Reading an antibody interface against a phage tail protein, one mutant at a time

The target is a phage tail protein from Oscillospiraceae, possibly a single domain of it, and the binder is an antibody Fv made of a heavy-chain and a light-chain variable domain. Nothing here comes from a binding experiment: the structures and the effects of every mutation are computed predictions.

Target sequence: MSKKGKIKLDIGTRSFYMDGVKRSGGYIQEETKAVNGILRNISGKAAEIFQFSGRIAPSDKAYAWAALSENGGKTINFTADGVLYSGYILSEIEMDFQPDRMIGSLMIKLRGAE
Starting design, heavy chain then light chain: VH: EVQLVESGGGLVQPGGSLRLSCATSGYSFRSYSIHWVRQAPGKGLEWVASIDPVEDIINYNQRFKGRFTISLDKSKRTAYLQMNSLRAEDTAVYYCASSAFYKLEYWGQGTLVTVSS VL: DIQMTQSPSSLSASVGDRVTITCRASQSLDNGYNFLVHWYQQKPGKAPKVLISYISRLQSGVPSRFSGSGSGTDFTLTISSLQPEDFATYYCQHYRKKLLTFGQGTKVEIK

Residues are numbered sequentially along each chain, not by an antibody scheme. In the modelled starting complex, the target offers a mixed surface: nonpolar W65, L68, I49 and I89, acidic E48, E92 and E114, and basic K109 and R111. In CDR-H1, heavy-chain S28 and S31 hydrogen-bond to the target's backbone near its C-terminal end, and R30 pairs with E48. In CDR-H2, D52 and E55 form salt bridges with basic target residues while V54 packs against I49. In CDR-H3, F101 and Y102 cover the stretch from L68 to I93. The light chain sits around W65 and S69 through F35, L36, Y54 and R57, and its K98 pairs with E92. This design is the first baseline.

What happens when two arginines are replaced, in the mutant heavy-chain R30S + light-chain R57H? In CDR-H1, R30 packs on the target's E48 and E114 and forms a salt bridge with E48; in CDR-L2, R57 hydrogen-bonds to the backbone of S69. The pair is computed to be unfavorable, so the baseline stays. Neither new side chain is placed with confidence. A likely factor is that serine carries no charge to pair with E48, though the two mutations are not separated.

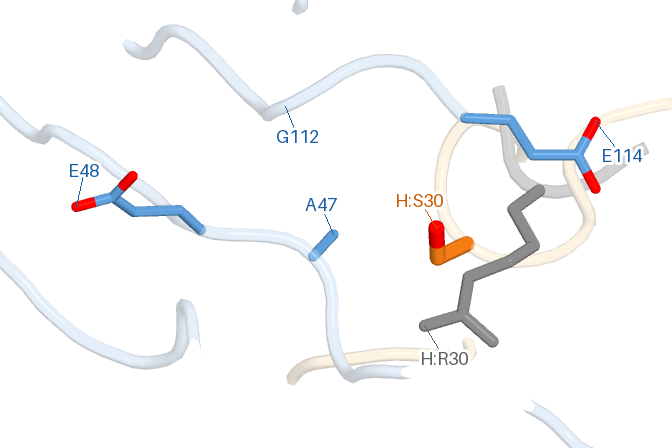
Heavy-chain R30S near target residues E48, G112 and E114, with the old side chain gray, the new one orange and the target blue. Each close-up shows one of several predicted models, with close polar atoms joined by dashes; the discussion ignores those that don't recur across predictions.

Can CDR-H1 take a large aromatic at position 31, in heavy-chain S31W + light-chain Y54F? S31 packs on the target's I89 and A113 and hydrogen-bonds to the backbone of G112 and A113, while Y54 in CDR-L2 packs on L68 and S69. This mutant, too, is computed to be unfavorable, and the baseline is unchanged. The model is unsure where either new side chain goes. Tryptophan is far bulkier than serine, which may be hard to fit where S31 sits close to the target.

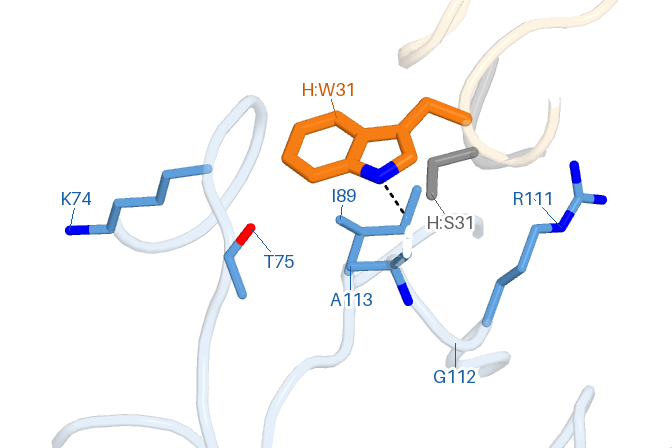
Heavy-chain S31W near target residues I89, R111, G112 and A113.

What if the aromatic goes to position 28 instead, in heavy-chain S28W + Y32H? S28 hydrogen-bonds to the backbone of the target's A113, and Y32, also in CDR-H1, only grazes G73 and R111. The prediction is again unfavorable, and the baseline holds. W28 does pack on A113 and E114, but H32 finds no lasting contact. Elsewhere, S31 loses its hydrogen bonds to G112 and A113, and light-chain K98 loses its salt bridge with E92. Those losses probably outweigh the new packing.

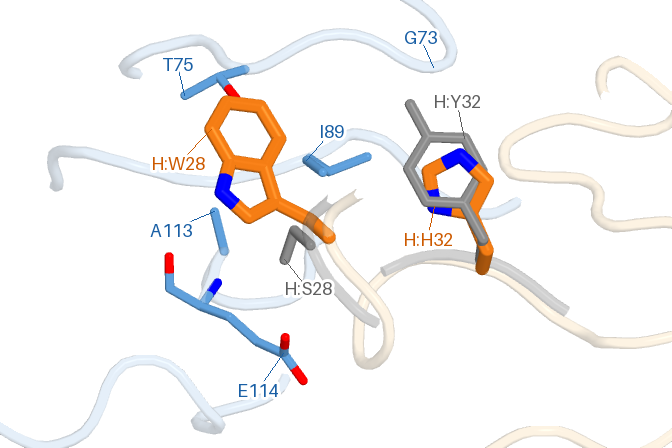
Heavy-chain S28W and Y32H near target residues G73, I89, A113 and E114.

Does it matter which residue carries the acid, in heavy-chain S31D + D52S? S31 makes the backbone hydrogen bonds already described, and D52 in CDR-H2 forms a salt bridge with the target's R111. The mutant is computed to be strongly unfavorable and is set aside. Neither replacement has a confident position. Serine at 52 cannot offer the negative charge that pairs with R111, which likely contributes, but S31D may share the blame.

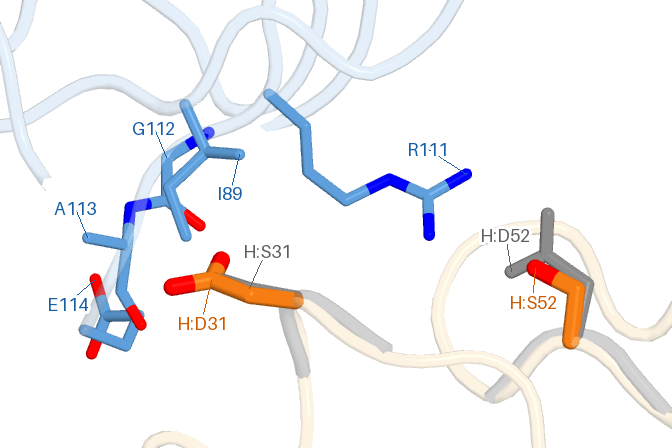
Heavy-chain S31D and D52S, laid onto the earlier design's pose, near target residues I89, R111, G112 and A113.

How do a tyrosine and a new acid fare, in heavy-chain R30Y + V54E? R30 holds its salt bridge with the target's E48, and V54 in CDR-H2 packs on I49. Computed to be strongly unfavorable, this pair leaves the baseline as it was. The model settles on no clear placement for Y30 or E54. Glutamate is charged where valine met a nonpolar isoleucine, a plausible handicap, and the charge facing E48 is lost as well.

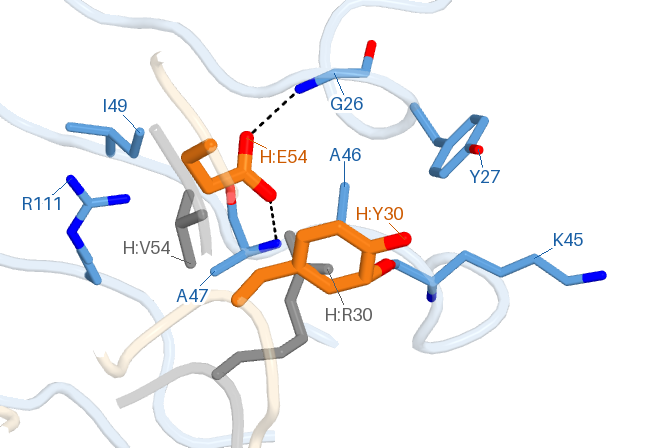
Heavy-chain R30Y and V54E near target residues Y27, K45, I49 and R111.

What does a smaller polar residue do at light-chain 57, in heavy-chain E105K + light-chain R57N? E105, in CDR-H3, just brushes the target's G73, and R57 hydrogen-bonds to the backbone of S69. The result is computed to be neutral, and the baseline is kept. K105 has no lasting contact and N57 only skims S69. Heavy-chain E55 gains packing on K109, while S31 loses its hydrogen bond to G112. These small changes may roughly cancel.

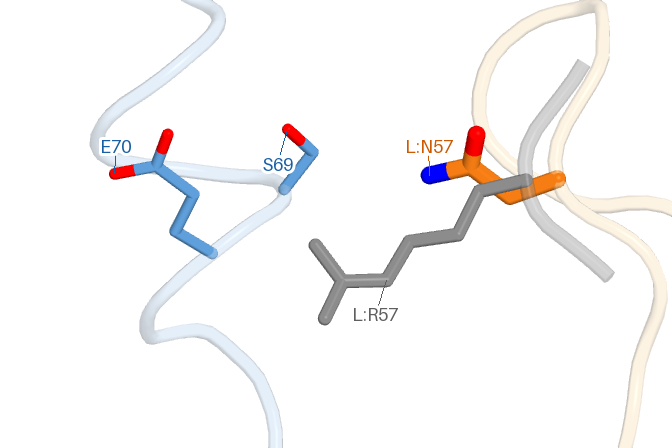
Light-chain R57N near target residues S69 and E70.

Is there room for a bigger nonpolar side chain in CDR-H3, in heavy-chain A100L + light-chain D30S? A100 makes only slight contact with the target's S91, and D30, in CDR-L1, hydrogen-bonds to K61 through its own backbone. The mutant is computed to be unfavorable; the baseline does not change. Neither new residue is confidently placed, so the contacts do not explain the result.

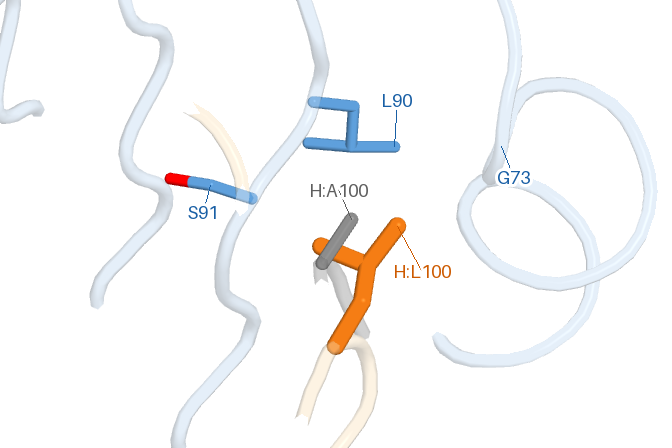
Heavy-chain A100L near target residues G73, L90 and S91.

What if position 28 receives tyrosine, in heavy-chain S28Y + light-chain Y54I? S28 hydrogen-bonds to the backbone of the target's A113, and Y54 packs on L68 and S69. This pair is computed to be strongly favorable and becomes the new baseline. Y28 packs on A113 and E114, I54 touches L68 and S69 only lightly, and S31 loses its hydrogen bond to A113. W28 made the same packing in a losing mutant, so these contacts alone do not explain so large a gain, nor do they show which mutation earns it.

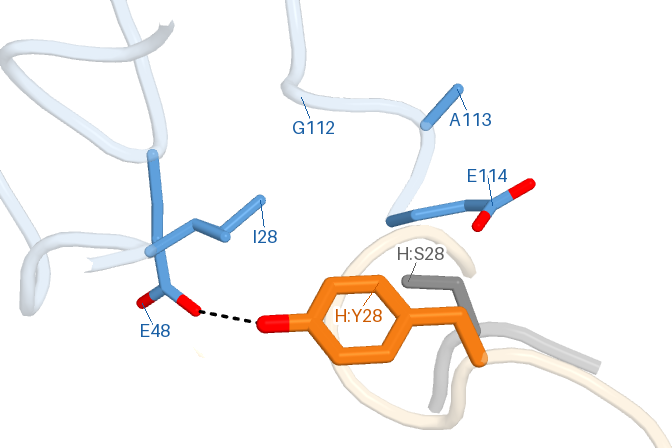
Heavy-chain S28Y, with the old binder laid onto the new pose, near target residues E48, G112, A113 and E114.

From this baseline, how much do a hydroxyl and an aromatic ring matter, in heavy-chain S31A + F101L? S31 now hydrogen-bonds to the backbone of the target's G112, and F101 in CDR-H3 packs on L68, G72, G73 and S91. Strongly unfavorable is the computed verdict, and the baseline stays. A31 makes only light contacts, and L101 keeps L68, G72 and S91 but loses G73. Heavy-chain Y102 also swaps its hydrogen bond to the backbone of I93 for one to E92. Alanine's side chain cannot hydrogen-bond, which probably accounts for part of the loss.

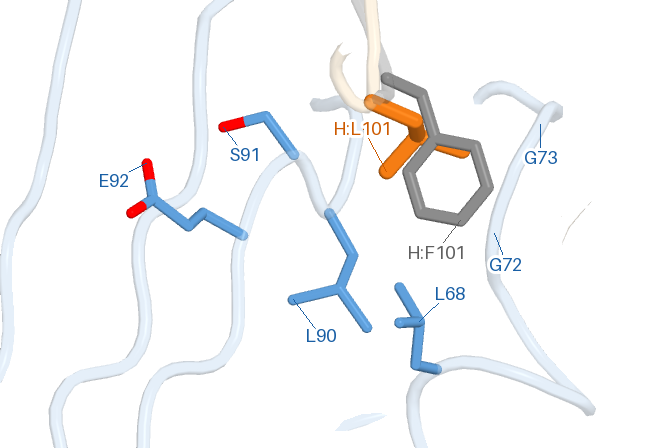
Heavy-chain F101L near target residues L68, G72, G73 and S91.

Can a nonpolar residue stand in for tyrosine at the tip of the interface, in heavy-chain Y102I + light-chain K97Y? Y102 packs on the target's L68 and E92 and hydrogen-bonds to the backbone of I93; K97, in CDR-L3, lightly touches E94 and D96. The swap is computed to be unfavorable and is not carried forward. I102 merely grazes S91, while Y97 keeps the same light contacts as K97. Isoleucine has no polar group with which to replace the hydrogen bond to I93, a likely part of the cost.

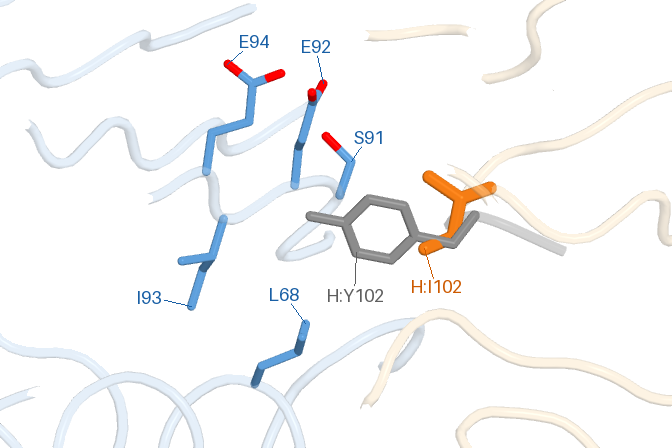
Heavy-chain Y102I near target residues L68, S91, E92 and I93.

What can two idle serines become, in heavy-chain S33Y + S99L? Neither S33 in CDR-H1 nor S99 in CDR-H3 has a lasting contact with the target. The mutant is computed to be favorable, and it is the new baseline. Y33 hydrogen-bonds to E92, while L99 still touches nothing steadily. The binder also shifts: Y28 now packs on E48, Y32 on I89 and V54 on S24, but R30 loses its salt bridge with E48 and E55 its salt bridge with R111. The new hydrogen bond plausibly helps, though L99 is not ruled out as a contributor.

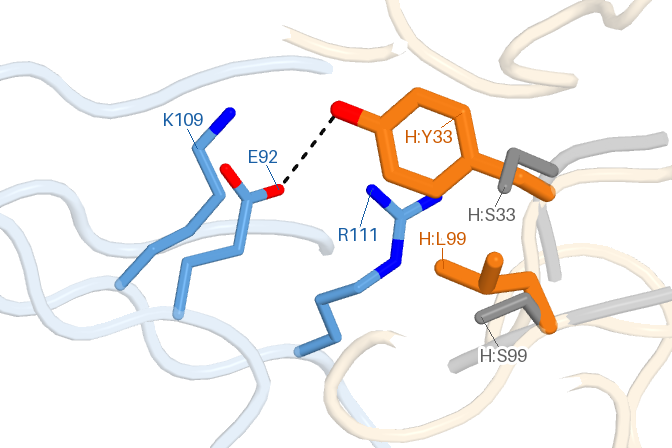
Heavy-chain S33Y and S99L near target residues E92, K109 and R111.

Would more aromatic surface help the light chain, in L36W + R57Y? L36, in CDR-L1, touches the target's W65 lightly; R57 now packs on S69 and hydrogen-bonds to both its side chain and its backbone. The answer is computed to be strongly unfavorable, and the baseline remains. W36 packs on I93 and Y57 on W65, but the hydrogen bonds to S69 disappear. So do heavy-chain F101's packing on W65 and light-chain G32's backbone hydrogen bond to K61. The added aromatic packing apparently does not repay those losses.

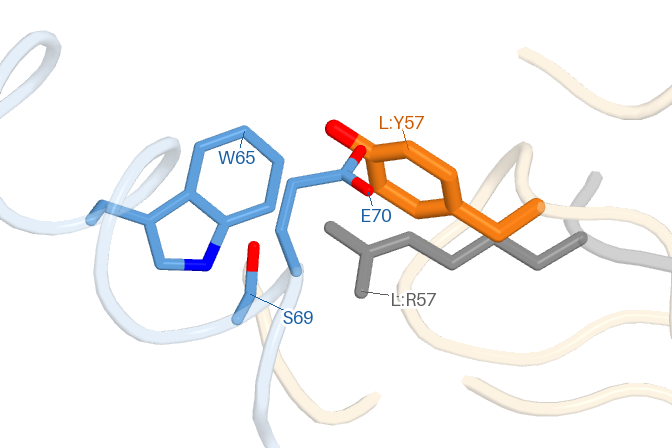
Light-chain R57Y near target residues W65, S69 and E70.

What if the light chain gives up two positive charges, in R57I + K98A? R57 holds S69 as before, and K98, in CDR-L3, forms a salt bridge with the target's E92 despite sitting near the like-charged K109. Removing both is computed to be strongly unfavorable, so the baseline stands. Neither I57 nor A98 keeps a steady contact. Both new side chains are nonpolar and cannot replace the polar contacts, a likely reason for the loss.

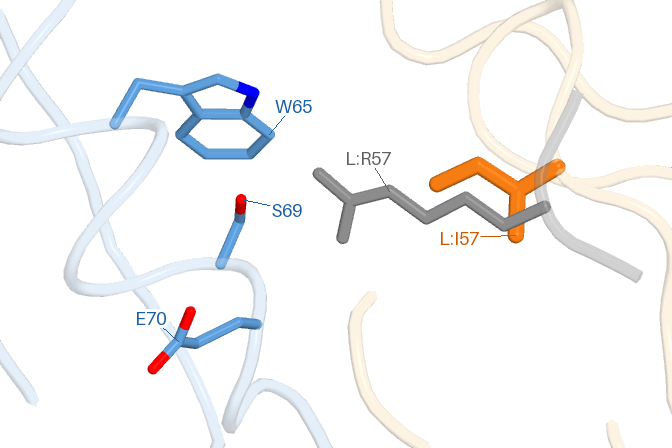
Light-chain R57I near target residues W65, S69 and E70.

Does the baseline still need its tyrosine at 28, in heavy-chain Y28S + light-chain Y33D? Heavy-chain Y28 hydrogen-bonds to the target's E48 and packs on E48, A113 and E114. Light-chain Y33, in CDR-L1, packs on W65, E94 and M95 and hydrogen-bonds to the backbone of M95. The mutant is computed to be strongly unfavorable and is dropped. S28 regains its hydrogen bond to A113, but D33 has no steady contact. The pose shifts, restoring the salt bridges of R30 with E48 and E55 with R111, evidently without making up the difference. Aspartate lacks an aromatic ring and would bring negative charge near E94, a plausible handicap.

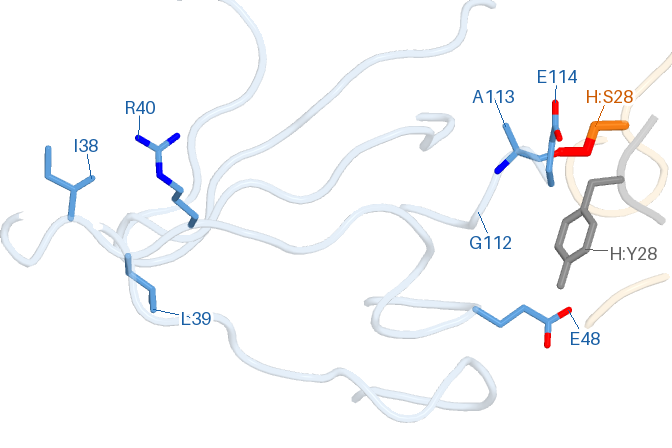
Heavy-chain Y28S near target residues E48, G112, A113 and E114.

Can two other heavy-chain tyrosines be trimmed, in Y32T + Y102L? Y32 packs on the target's I89, and Y102 packs on E92 and hydrogen-bonds to the backbone of I93. This mutant is computed to be strongly unfavorable, and the baseline is retained. T32 loses its contact; L102 still packs on E92 but drops the hydrogen bond, as a nonpolar side chain must. The binder shifts again, and Y28 moves from E48 and E114 to I89.

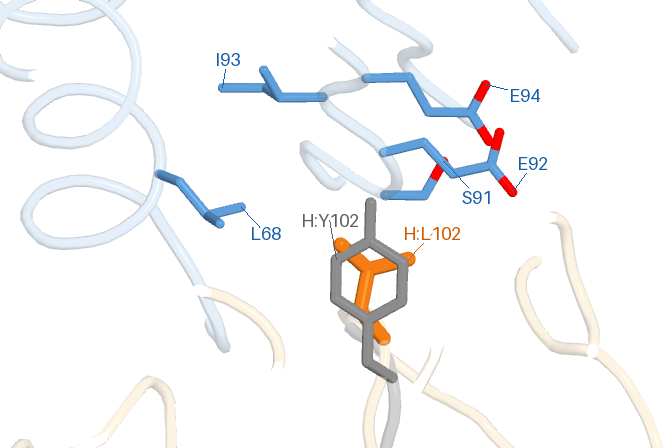
Heavy-chain Y102L near target residues L68, S91, E92 and I93.

Does tyrosine at heavy-chain 30 behave differently in this baseline, in heavy-chain R30Y + light-chain N34V? R30 now packs on the target's E48 without a salt bridge, and its backbone hydrogen-bonds to R111. N34, in CDR-L1, packs on W65. The pair is computed to be favorable and becomes the new baseline. Y30 keeps the backbone hydrogen bond, V34 still packs on W65, and Y28 adds packing on G112, while light-chain Y33 loses its hydrogen bond to M95. With no salt bridge left at position 30, giving up arginine's charge probably costs less than before.

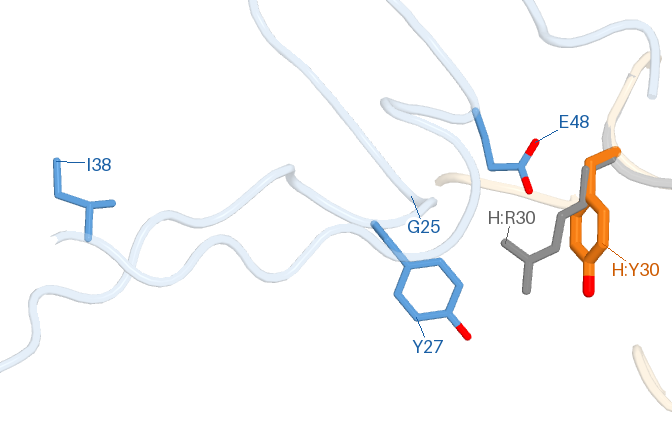
Heavy-chain R30Y near target residues G25, Y27, I38 and E48.

That last mutant is the best design overall, predicted to be far better than the start. It carries heavy-chain S28Y, R30Y, S33Y and S99L, plus light-chain N34V and Y54I.

Final design, heavy chain then light chain: VH: EVQLVESGGGLVQPGGSLRLSCATSGYYFYSYYIHWVRQAPGKGLEWVASIDPVEDIINYNQRFKGRFTISLDKSKRTAYLQMNSLRAEDTAVYYCASLAFYKLEYWGQGTLVTVSS VL: DIQMTQSPSSLSASVGDRVTITCRASQSLDNGYVFLVHWYQQKPGKAPKVLISIISRLQSGVPSRFSGSGSGTDFTLTISSLQPEDFATYYCQHYRKKLLTFGQGTKVEIK

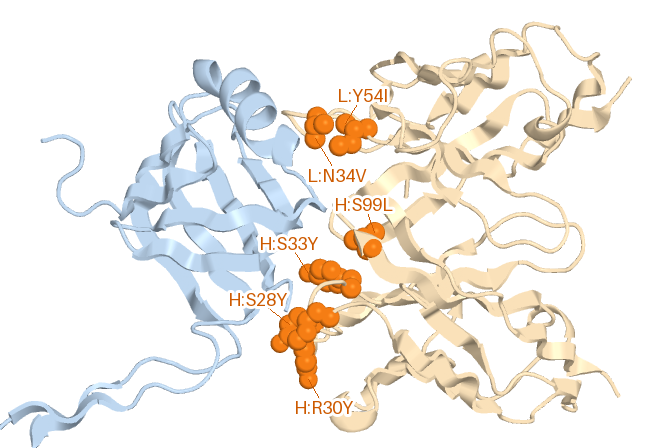
The whole final complex, with the target in pale blue, the binder in pale orange and the side chains that differ from the start as orange spheres.

What does this target want from a binder? The predictions favor aromatic residues at heavy-chain 28, 32, 33, 101 and 102, where they meet E48, I89, E92 and the surface from W65 to I93. At 102, tyrosine's mix of ring and polar group seems useful, since isoleucine and leucine both fare worse. At 31, serine outlasts tryptophan, aspartate and alanine, so a small side chain that can hydrogen-bond looks best. The basic patch of K22, K109 and R111 suits acids at heavy-chain 52 and 55, with a nonpolar residue between them at 54. On the light chain, the models favor an aromatic at 33 and a nonpolar residue at 34 near W65, a hydrogen-bonding residue at 57 for S69, where arginine is the safest choice, and a positive charge at 98 for E92. What to avoid is losing charge partners, putting acids on nonpolar contacts, and assuming that any aromatic will do: tyrosine and tryptophan part ways at heavy-chain 28. Context counts too, as R30Y appears in both a losing and a winning pair. Because every mutant changes two positions at once, these remain leanings about single residues, not proofs.